# Variants of a minibinder against an S24 family peptidase

Target, an S24 family peptidase from Gammaproteobacteria: MQEPKPNYGELSRYKDFTEEFALIPGYRIQVSAGHGSLNPDQLEPTRHLAFRRKWLKYRGFKEKDLAIVWAKGDSMEPTIHNNDTLVVNMERKKPSDGHIYIFRNGDELFVKRYQSMLGTWRLISDNSFYSDLDIPKEEQHQFEVVGQVVHIAKDLGD

Starting binder: GVLEFQLADNASARVVSRPKYVNIKIDYDGIIGRYTIMLVDDPGDKFSEADKKSIARKIFADLQ

Predicted complex (target, then binder):
């Protein structure tokens, strides 16, 4: 029962794939750039994206904090287009001005840019055809910050 | 850029190479796994055909 084994010497650049690359799970959820309903309790990974560990270290990311989601809609154009791949750092739940976050309100997930306005949250649509949403302090408990969008990739193909 | 090959009697791989990523689809007994190698910080890095096969085989081995 002896079979020829691949000679890893001819592929030494990639001796152990997971030593060089981290596999980040991608979830089939559609993060609305406007209003939409998602069922996040039924999430299963549908794709894994492999990033070089050197790149994650350079960016200061921890593999365990990252997840991949895909954008739906056009409210964050030109920054984010429909079906863009979003890398989300779920450790970053305290929003800071000018950054983009995934927010949850009930069953709905949103991608918006954050601005603090003297304690009010302004959730900004980069597409000027959409209105901003101002959330006063007393209503903020209805929203969860899921994480920061830290990288956008386009057109990954099938 | 498209490469197709067998991993086992009941498993196959399809690899599609693009300048900034490599998509790998593994069909194992009809269950589809999809993997994307991101080349964002290494533009122009091009895997040989042997590299692509080795990567797909290593991913498949991790599924066992």
């Amino acid at each position: 029962m002896q079979e020829p084994k691949p000679n890893y010497g001819e592929l030494s650049r990639y001796k152990d794939f997971t030593e060089e690359f981290a596999l980040i799970p991608g979830y089939r959820i559609q993060v609305s750039a406007g209003h939409g309903s998602l069922n996040p309790d039924q999430l299963e990974p549908t794709r894994h994206l492999a990033f070089r560990r050197k790149w994650l270290k350079y960016r200061g990311f921890k593999e365990k904090d990252l997840a991949i989601v895909w954008a739906k809609g056009d409210s964050m154009e030109p920054t984010i287009h429909n079906n863009d791949t979003l890398v989300v750092n779920m450790e970053r739940k305290k929003p800071s001005d000018g950054h983009i976050y995934i927010f949850r309100n009930g069953d709905e997930l949103f991608v918006k840019r954050y601005q603090s306005m003297l304690g009010t949250w302004r959730l900004i649509s980069d597409n000027s055809f959409y209105s901003d949403l101002d959330i006063p302090k007393e209503e903020q408990h209805q929203f969860e910050v899921v994480g920061q969008v830290v990288h956008i990739a386009k057109d990954l193909g099938d | 850029g498209v490469l197709e090959f067998q991993l086992a009697d009941n498993a196959s791989a399809r690899v599609v190479s693009r300048p900034k990523y490599v998509n790998i689809k593994i069909d194992y007994d009809g269950i589809i796994g999809r993997y994307t190698i991101m080349l964002v910080d290494d533009p122009g890095d091009k895997f040989s055909e042997a590299d692509k096969k080795s990567i797909a085989r290593k991913i498949f081995a991790d599924l066992q």

Every statement about binding derives from a predicted interface, so structures and outcomes alike are computed, not measured.

## Valine in place of Ile55, leucine in place of Lys58

In the starting binder, the first reference, Ile55 and Lys58 rest against target Phe17. The paired mutations are predicted to impair binding. No reliable pose emerges, so contacts cannot explain the loss.

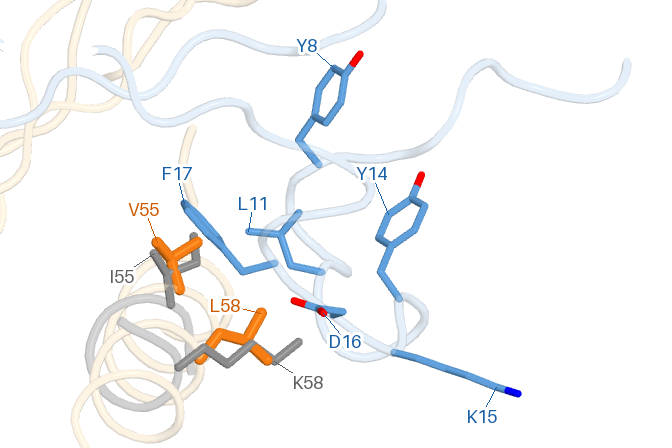
Binder Val55 and Leu58 near target Tyr14 and Phe17, with old side chains gray, new ones orange and target residues blue. These views use one predicted model apiece and draw its polar contacts as dashes; the text follows the consensus of the predictions, so the two can differ.

## Glutamine in place of Lys58

Lys58 touches target Phe17 from the binder's helix. With glutamine there, the modelled binder grips the target far better. Gln58 keeps that contact and hydrogen-bonds to the backbone of target Tyr14 and Phe17, suggesting that a neutral amide suits this exposed main chain. This mutant becomes the reference.

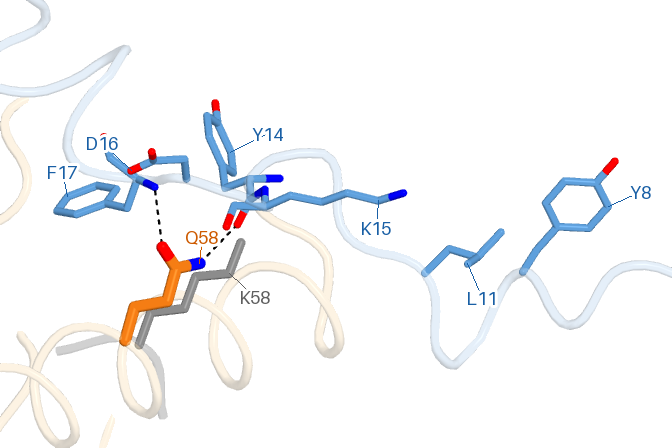
Glutamine in place of Lys58, near target Tyr14 and Phe17.

## Alanine in place of Met38, histidine in place of Ile59

Met38, on the binder's fourth strand, contacts target Leu49, Ala50, Phe51 and Leu156, while the binder's helical Ile59 meets target Phe17. Carrying both mutations, the binder is predicted to bind far worse than the reference. Its placement is uncertain, although lost hydrophobic packing at either site is a plausible cause.

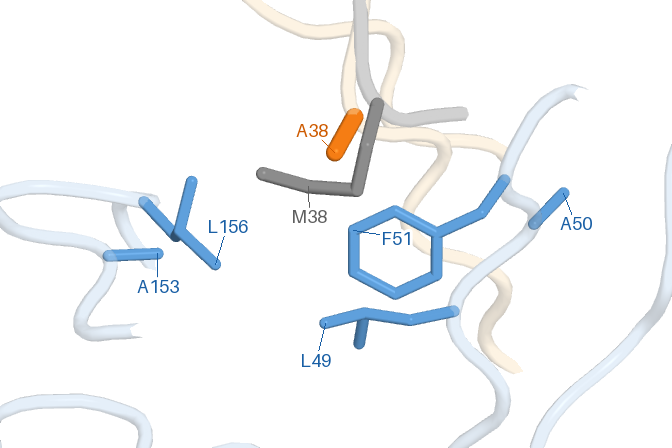
Binder Ala38, overlaid on the reference pose, near target Leu49, Phe51 and Leu156.

## Tryptophan in place of Asp45, tyrosine in place of Gln58

Binder loop residue Asp45 forms salt bridges with target Arg13 and Arg52, and binder Gln58 bonds to the target backbone. Assessed computationally, the mutant greatly underperforms the reference. It docks differently, with Trp45 on target Phe17 and Phe21, and Tyr58 against target Thr18, Leu23 and Glu63. Exchanging two polar anchors for bulky rings probably disfavors the original pose.

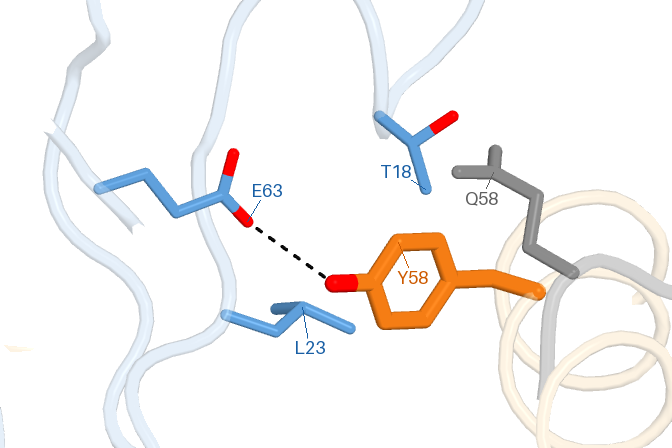
Binder Tyr58 near target Thr18, Leu23 and Glu63, with the reference overlaid on the new pose.

## Phenylalanine in place of Met38

Binder Met38 lies against target Leu49, Phe51 and Leu156. With phenylalanine substituted, the predicted interaction is severely undermined. Phe38 keeps the backbone bond to target Ala50 but trades target Leu49 for Ala153, and binder Asn23 loses its bond to target Leu156. A rigid ring seems to fit this patch less well than flexible methionine.

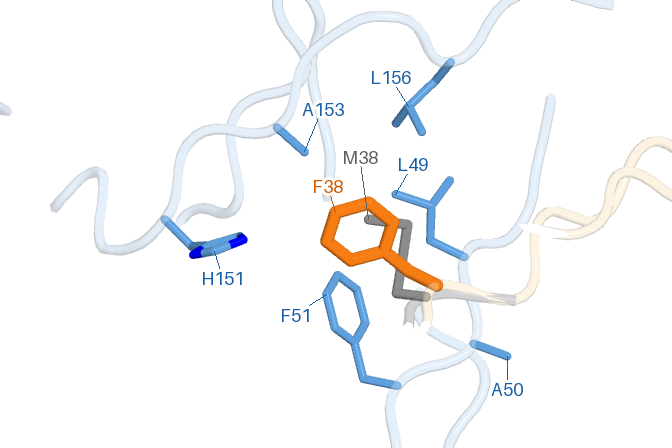
Phenylalanine in place of Met38, near target Phe51, Ala153 and Leu156.

## Isoleucine in place of Thr36, glutamate in place of Asp51

On the binder's fourth strand, Thr36 hydrogen-bonds to target Arg47; on its helix, Asp51 bonds to target Ser12 and Arg13. Together, the mutations are expected to impair binding greatly. Ile36 reaches target Leu156 and Glu51 retains a salt bridge to target Arg13, but those side-chain hydrogen bonds disappear. Either loss could be responsible.

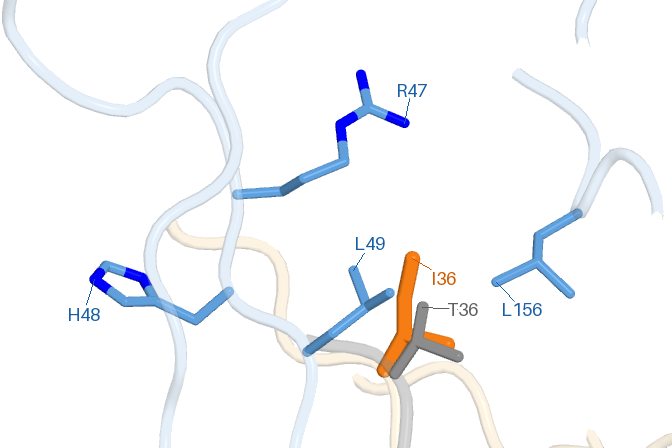
Isoleucine in place of Thr36, near target Arg47, Leu49 and Leu156.

## Serine in place of Thr36, glutamate in place of Asp45

Binder Thr36 bonds to target Arg47, and binder Asp45 pairs with target Arg13 and Arg52. This combination merits a look because it improves predicted binding. Ser36 preserves threonine's contacts, while Glu45 keeps both salt bridges and adds a hydrogen bond to target Tyr14. The longer acid may help, though neither mutation is tested alone. Both enter the reference.

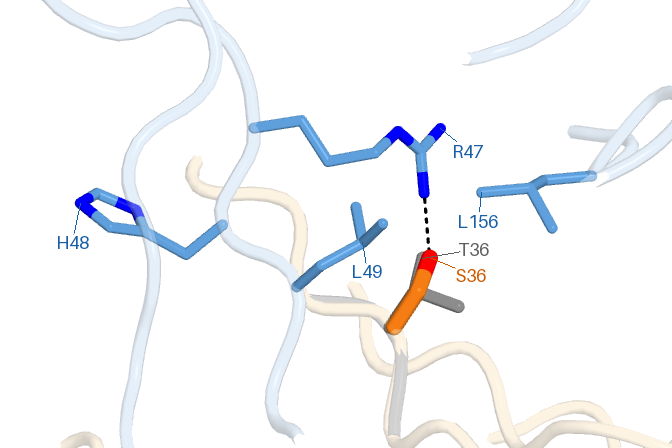
Serine in place of Thr36, near target Arg47 and Leu49.

## Tyrosine in place of Gly33, arginine in place of Asp42

In the reference, neither strand residue Gly33 nor loop residue Asp42 contacts the target consistently. With both replaced, the modelled binder grips better. Tyr33 makes no lasting contact, and Arg42 lies against target Arg52 despite their like charges. Arginines can stack, but the contacts do not clearly explain the gain. Both mutations are carried forward.

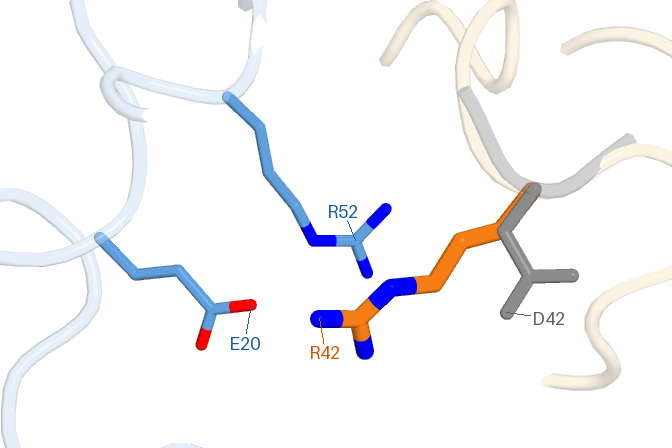
Arginine in place of Asp42, near target Glu20 and Arg52.

## Glycine in place of Arg34, tyrosine in place of Asp51

Binder strand residue Arg34 adjoins the similarly charged target Arg47, while binder Asp51 engages target Ser12, Arg13 and Tyr14. These mutations leave predicted binding about as it is, and neither is kept. Gly34 retains backbone pairing with target His48, and Tyr51 only grazes target Phe17, Glu20 and Phe21. Reduced repulsion and new contacts with target Tyr8 may offset the lost polar bonds.

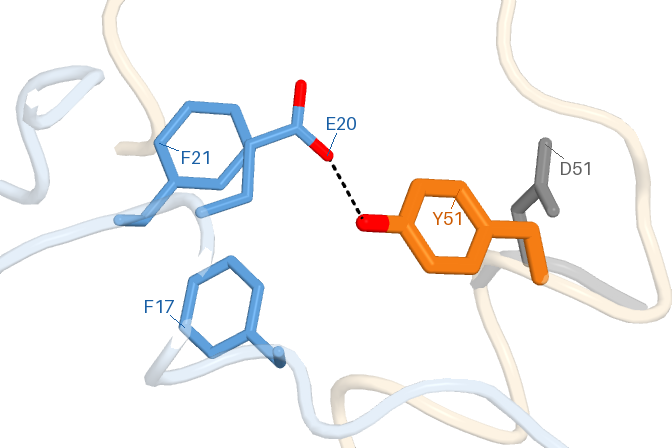
Binder Tyr51 near target Phe17, Glu20 and Phe21, with the reference overlaid on the new pose.

## Glutamine in place of Asp51, leucine in place of Ile55

Binder Asp51 bonds to target Ser12 and Arg13, and binder Ile55 touches target Tyr14 and Phe17. Carrying both mutations, the binder is computed to bind far worse than the reference. Gln51 finds no stable partner and Leu55 touches only target Phe17, so the cost probably reflects contacts lost without compensation.

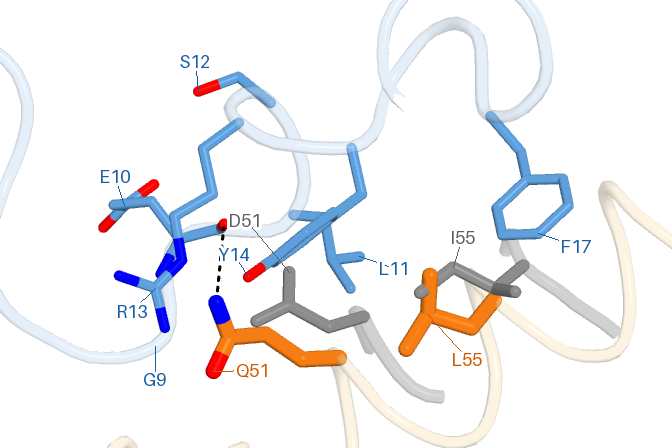
Binder Gln51 and Leu55 near target Arg13, Tyr14 and Phe17.

## Threonine in place of Ser48, serine in place of Ala50

Binder loop residue Ser48 brushes target Leu11, and binder helix residue Ala50 rests on target Leu11 and Ser12. In prediction, the mutant performs like the reference, which stays unchanged. Thr48 has no persistent contact and Ser50 merely skims target Leu11, suggesting that this edge contributes little.

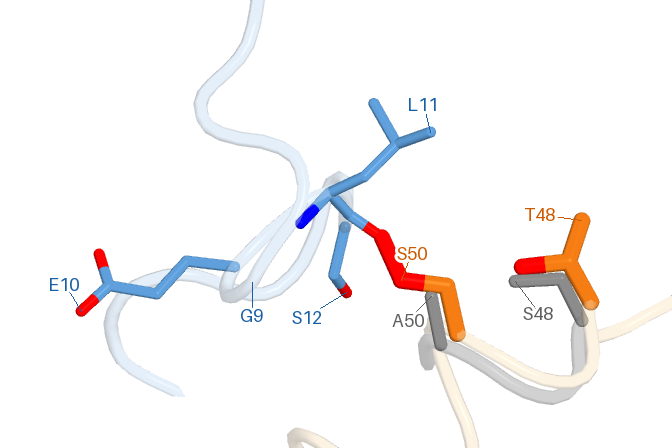
Binder Thr48 and Ser50 near target Leu11 and Ser12.

## Isoleucine in place of Ser36, aspartate in place of Arg42

Binder Ser36 hydrogen-bonds to target Arg47, and binder Arg42 leans on target Arg52. These mutations undermine the modelled interaction. Ile36 gains packing against target Leu156 but lacks the bonding hydroxyl, while Asp42 disengages. Either change may account for the decline.

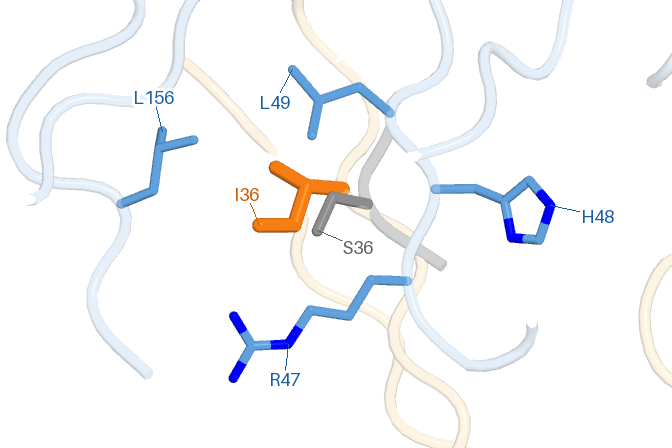
Isoleucine in place of Ser36, near target Arg47 and Leu156.

## Valine in place of Arg34, tryptophan in place of Ser36

Binder Arg34 and Ser36 both contact target Arg47 and pair with the target backbone. The combination is of interest because it is predicted to improve binding. Val34 removes a like-charge pairing and adds a backbone bond to target Thr46. Trp36 spreads across target Arg47, Leu49, Trp70 and Leu156, hydrogen-bonding to the backbone of the last. Broader packing and reduced repulsion may both contribute, and this mutant becomes the reference.

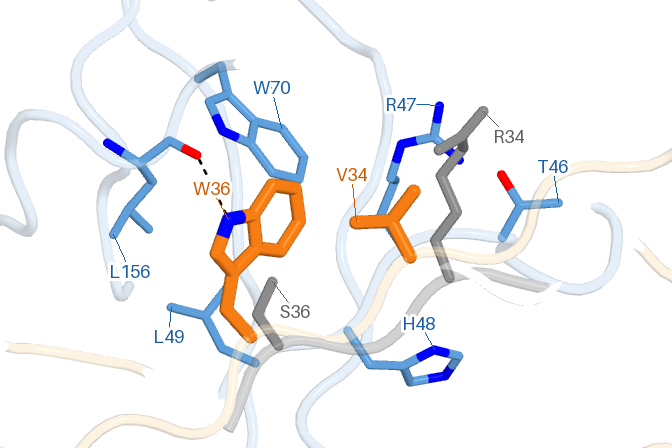
Binder Val34 and Trp36 near target Arg47, Trp70 and Leu156.

## Histidine in place of Ala50, methionine in place of Ile55

Binder Ala50 touches target Ser12, and binder Ile55 meets target Tyr14 and Phe17. With these mutations, the predicted grip is about the same, and the reference stands. His50 reaches target Glu10 and Tyr14, while Met55 keeps only target Phe17. The new packing may balance nearby losses, including binder Asp51's bond to target Ser12.

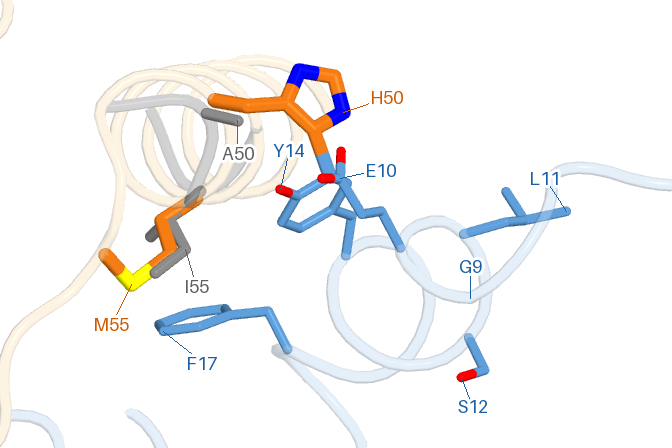
Binder His50 and Met55 near target Glu10, Tyr14 and Phe17.

## Glutamate in place of Asp41, glycine in place of Ala50

Binder loop residue Asp41 forms a salt bridge with target Arg52 and touches target Trp55; binder Ala50 contacts target Ser12. The mutations leave computed binding essentially unchanged and are not retained. Glu41 keeps only target Trp55, and Gly50 makes glancing contact, so that salt bridge appears dispensable.

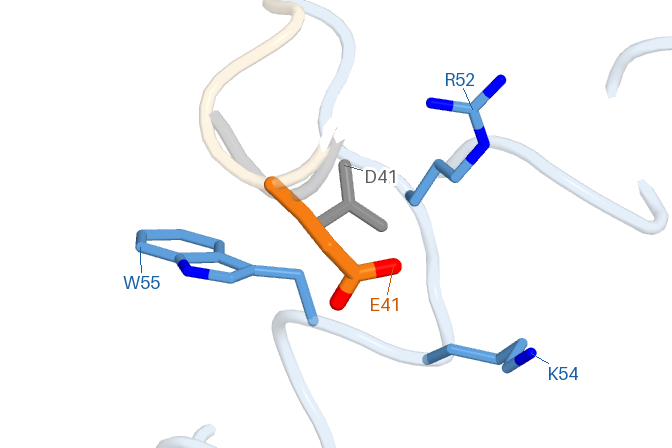
Glutamate in place of Asp41, near target Arg52 and Trp55.

## Alanine in place of Asp41, asparagine in place of Phe47

In the binder's loop, Asp41 engages target Arg52 and Trp55, while its Phe47 rests on target Tyr14. Carrying both mutations, the binder is expected to bind far worse than the reference. No dependable pose results; lost loop packing is a possible cause, but neither mutation can be singled out.

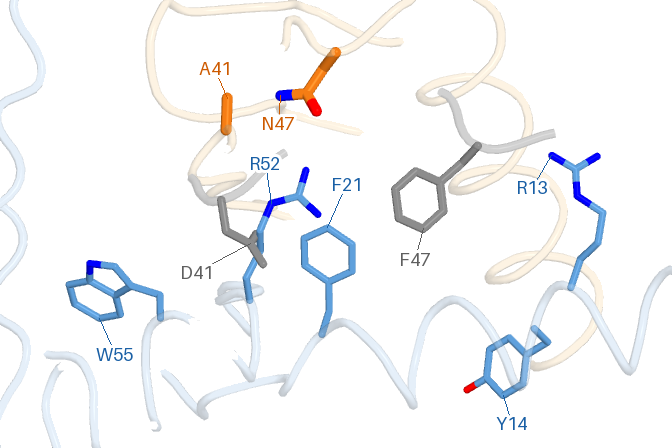
Binder Ala41 and Asn47 near target Tyr14, Arg52 and Trp55.

## The combined mutations

The best design overall carries Tyr33, Val34, Trp36, Arg42, Glu45 and Gln58. Its interface is confidently modelled, and its predicted binding is far better than that of the starting binder.

Final binder: GVLEFQLADNASARVVSRPKYVNIKIDYDGIIYVYWIMLVDRPGEKFSEADKKSIARQIFADLQ

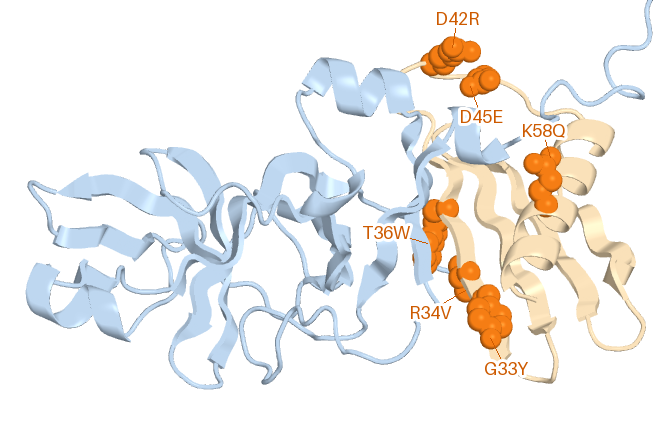
The final complex, with the target pale blue, the binder pale orange and side chains that differ from the start as orange spheres.

The predictions favor a binder strand that pairs with the backbone of target Thr46, His48 and Ala50. Along it, they prefer flexible methionine at position 38 and a hydrogen-bond donor at 36, particularly tryptophan accompanied by uncharged Val34. On the binder's helix, glutamine at 58 is the only gain traced to a single mutation, with Asp51 bonding to target Ser12 and Arg13, and binder Ile55 covering target Tyr14 and Phe17. The favored loop offers an acid at 45 to target Arg13 and Arg52, and an aromatic ring at 47 to target Tyr14.

The predictions disfavor phenylalanine at binder position 38. On the weaker evidence of paired mutations, they also discourage alanine at 38, isoleucine at 36, bulky aromatics at 45 and 58, trimming 41 and 47 together, and giving up Asp51's contacts without replacements. Binder positions 48 and 50 appear more tolerant.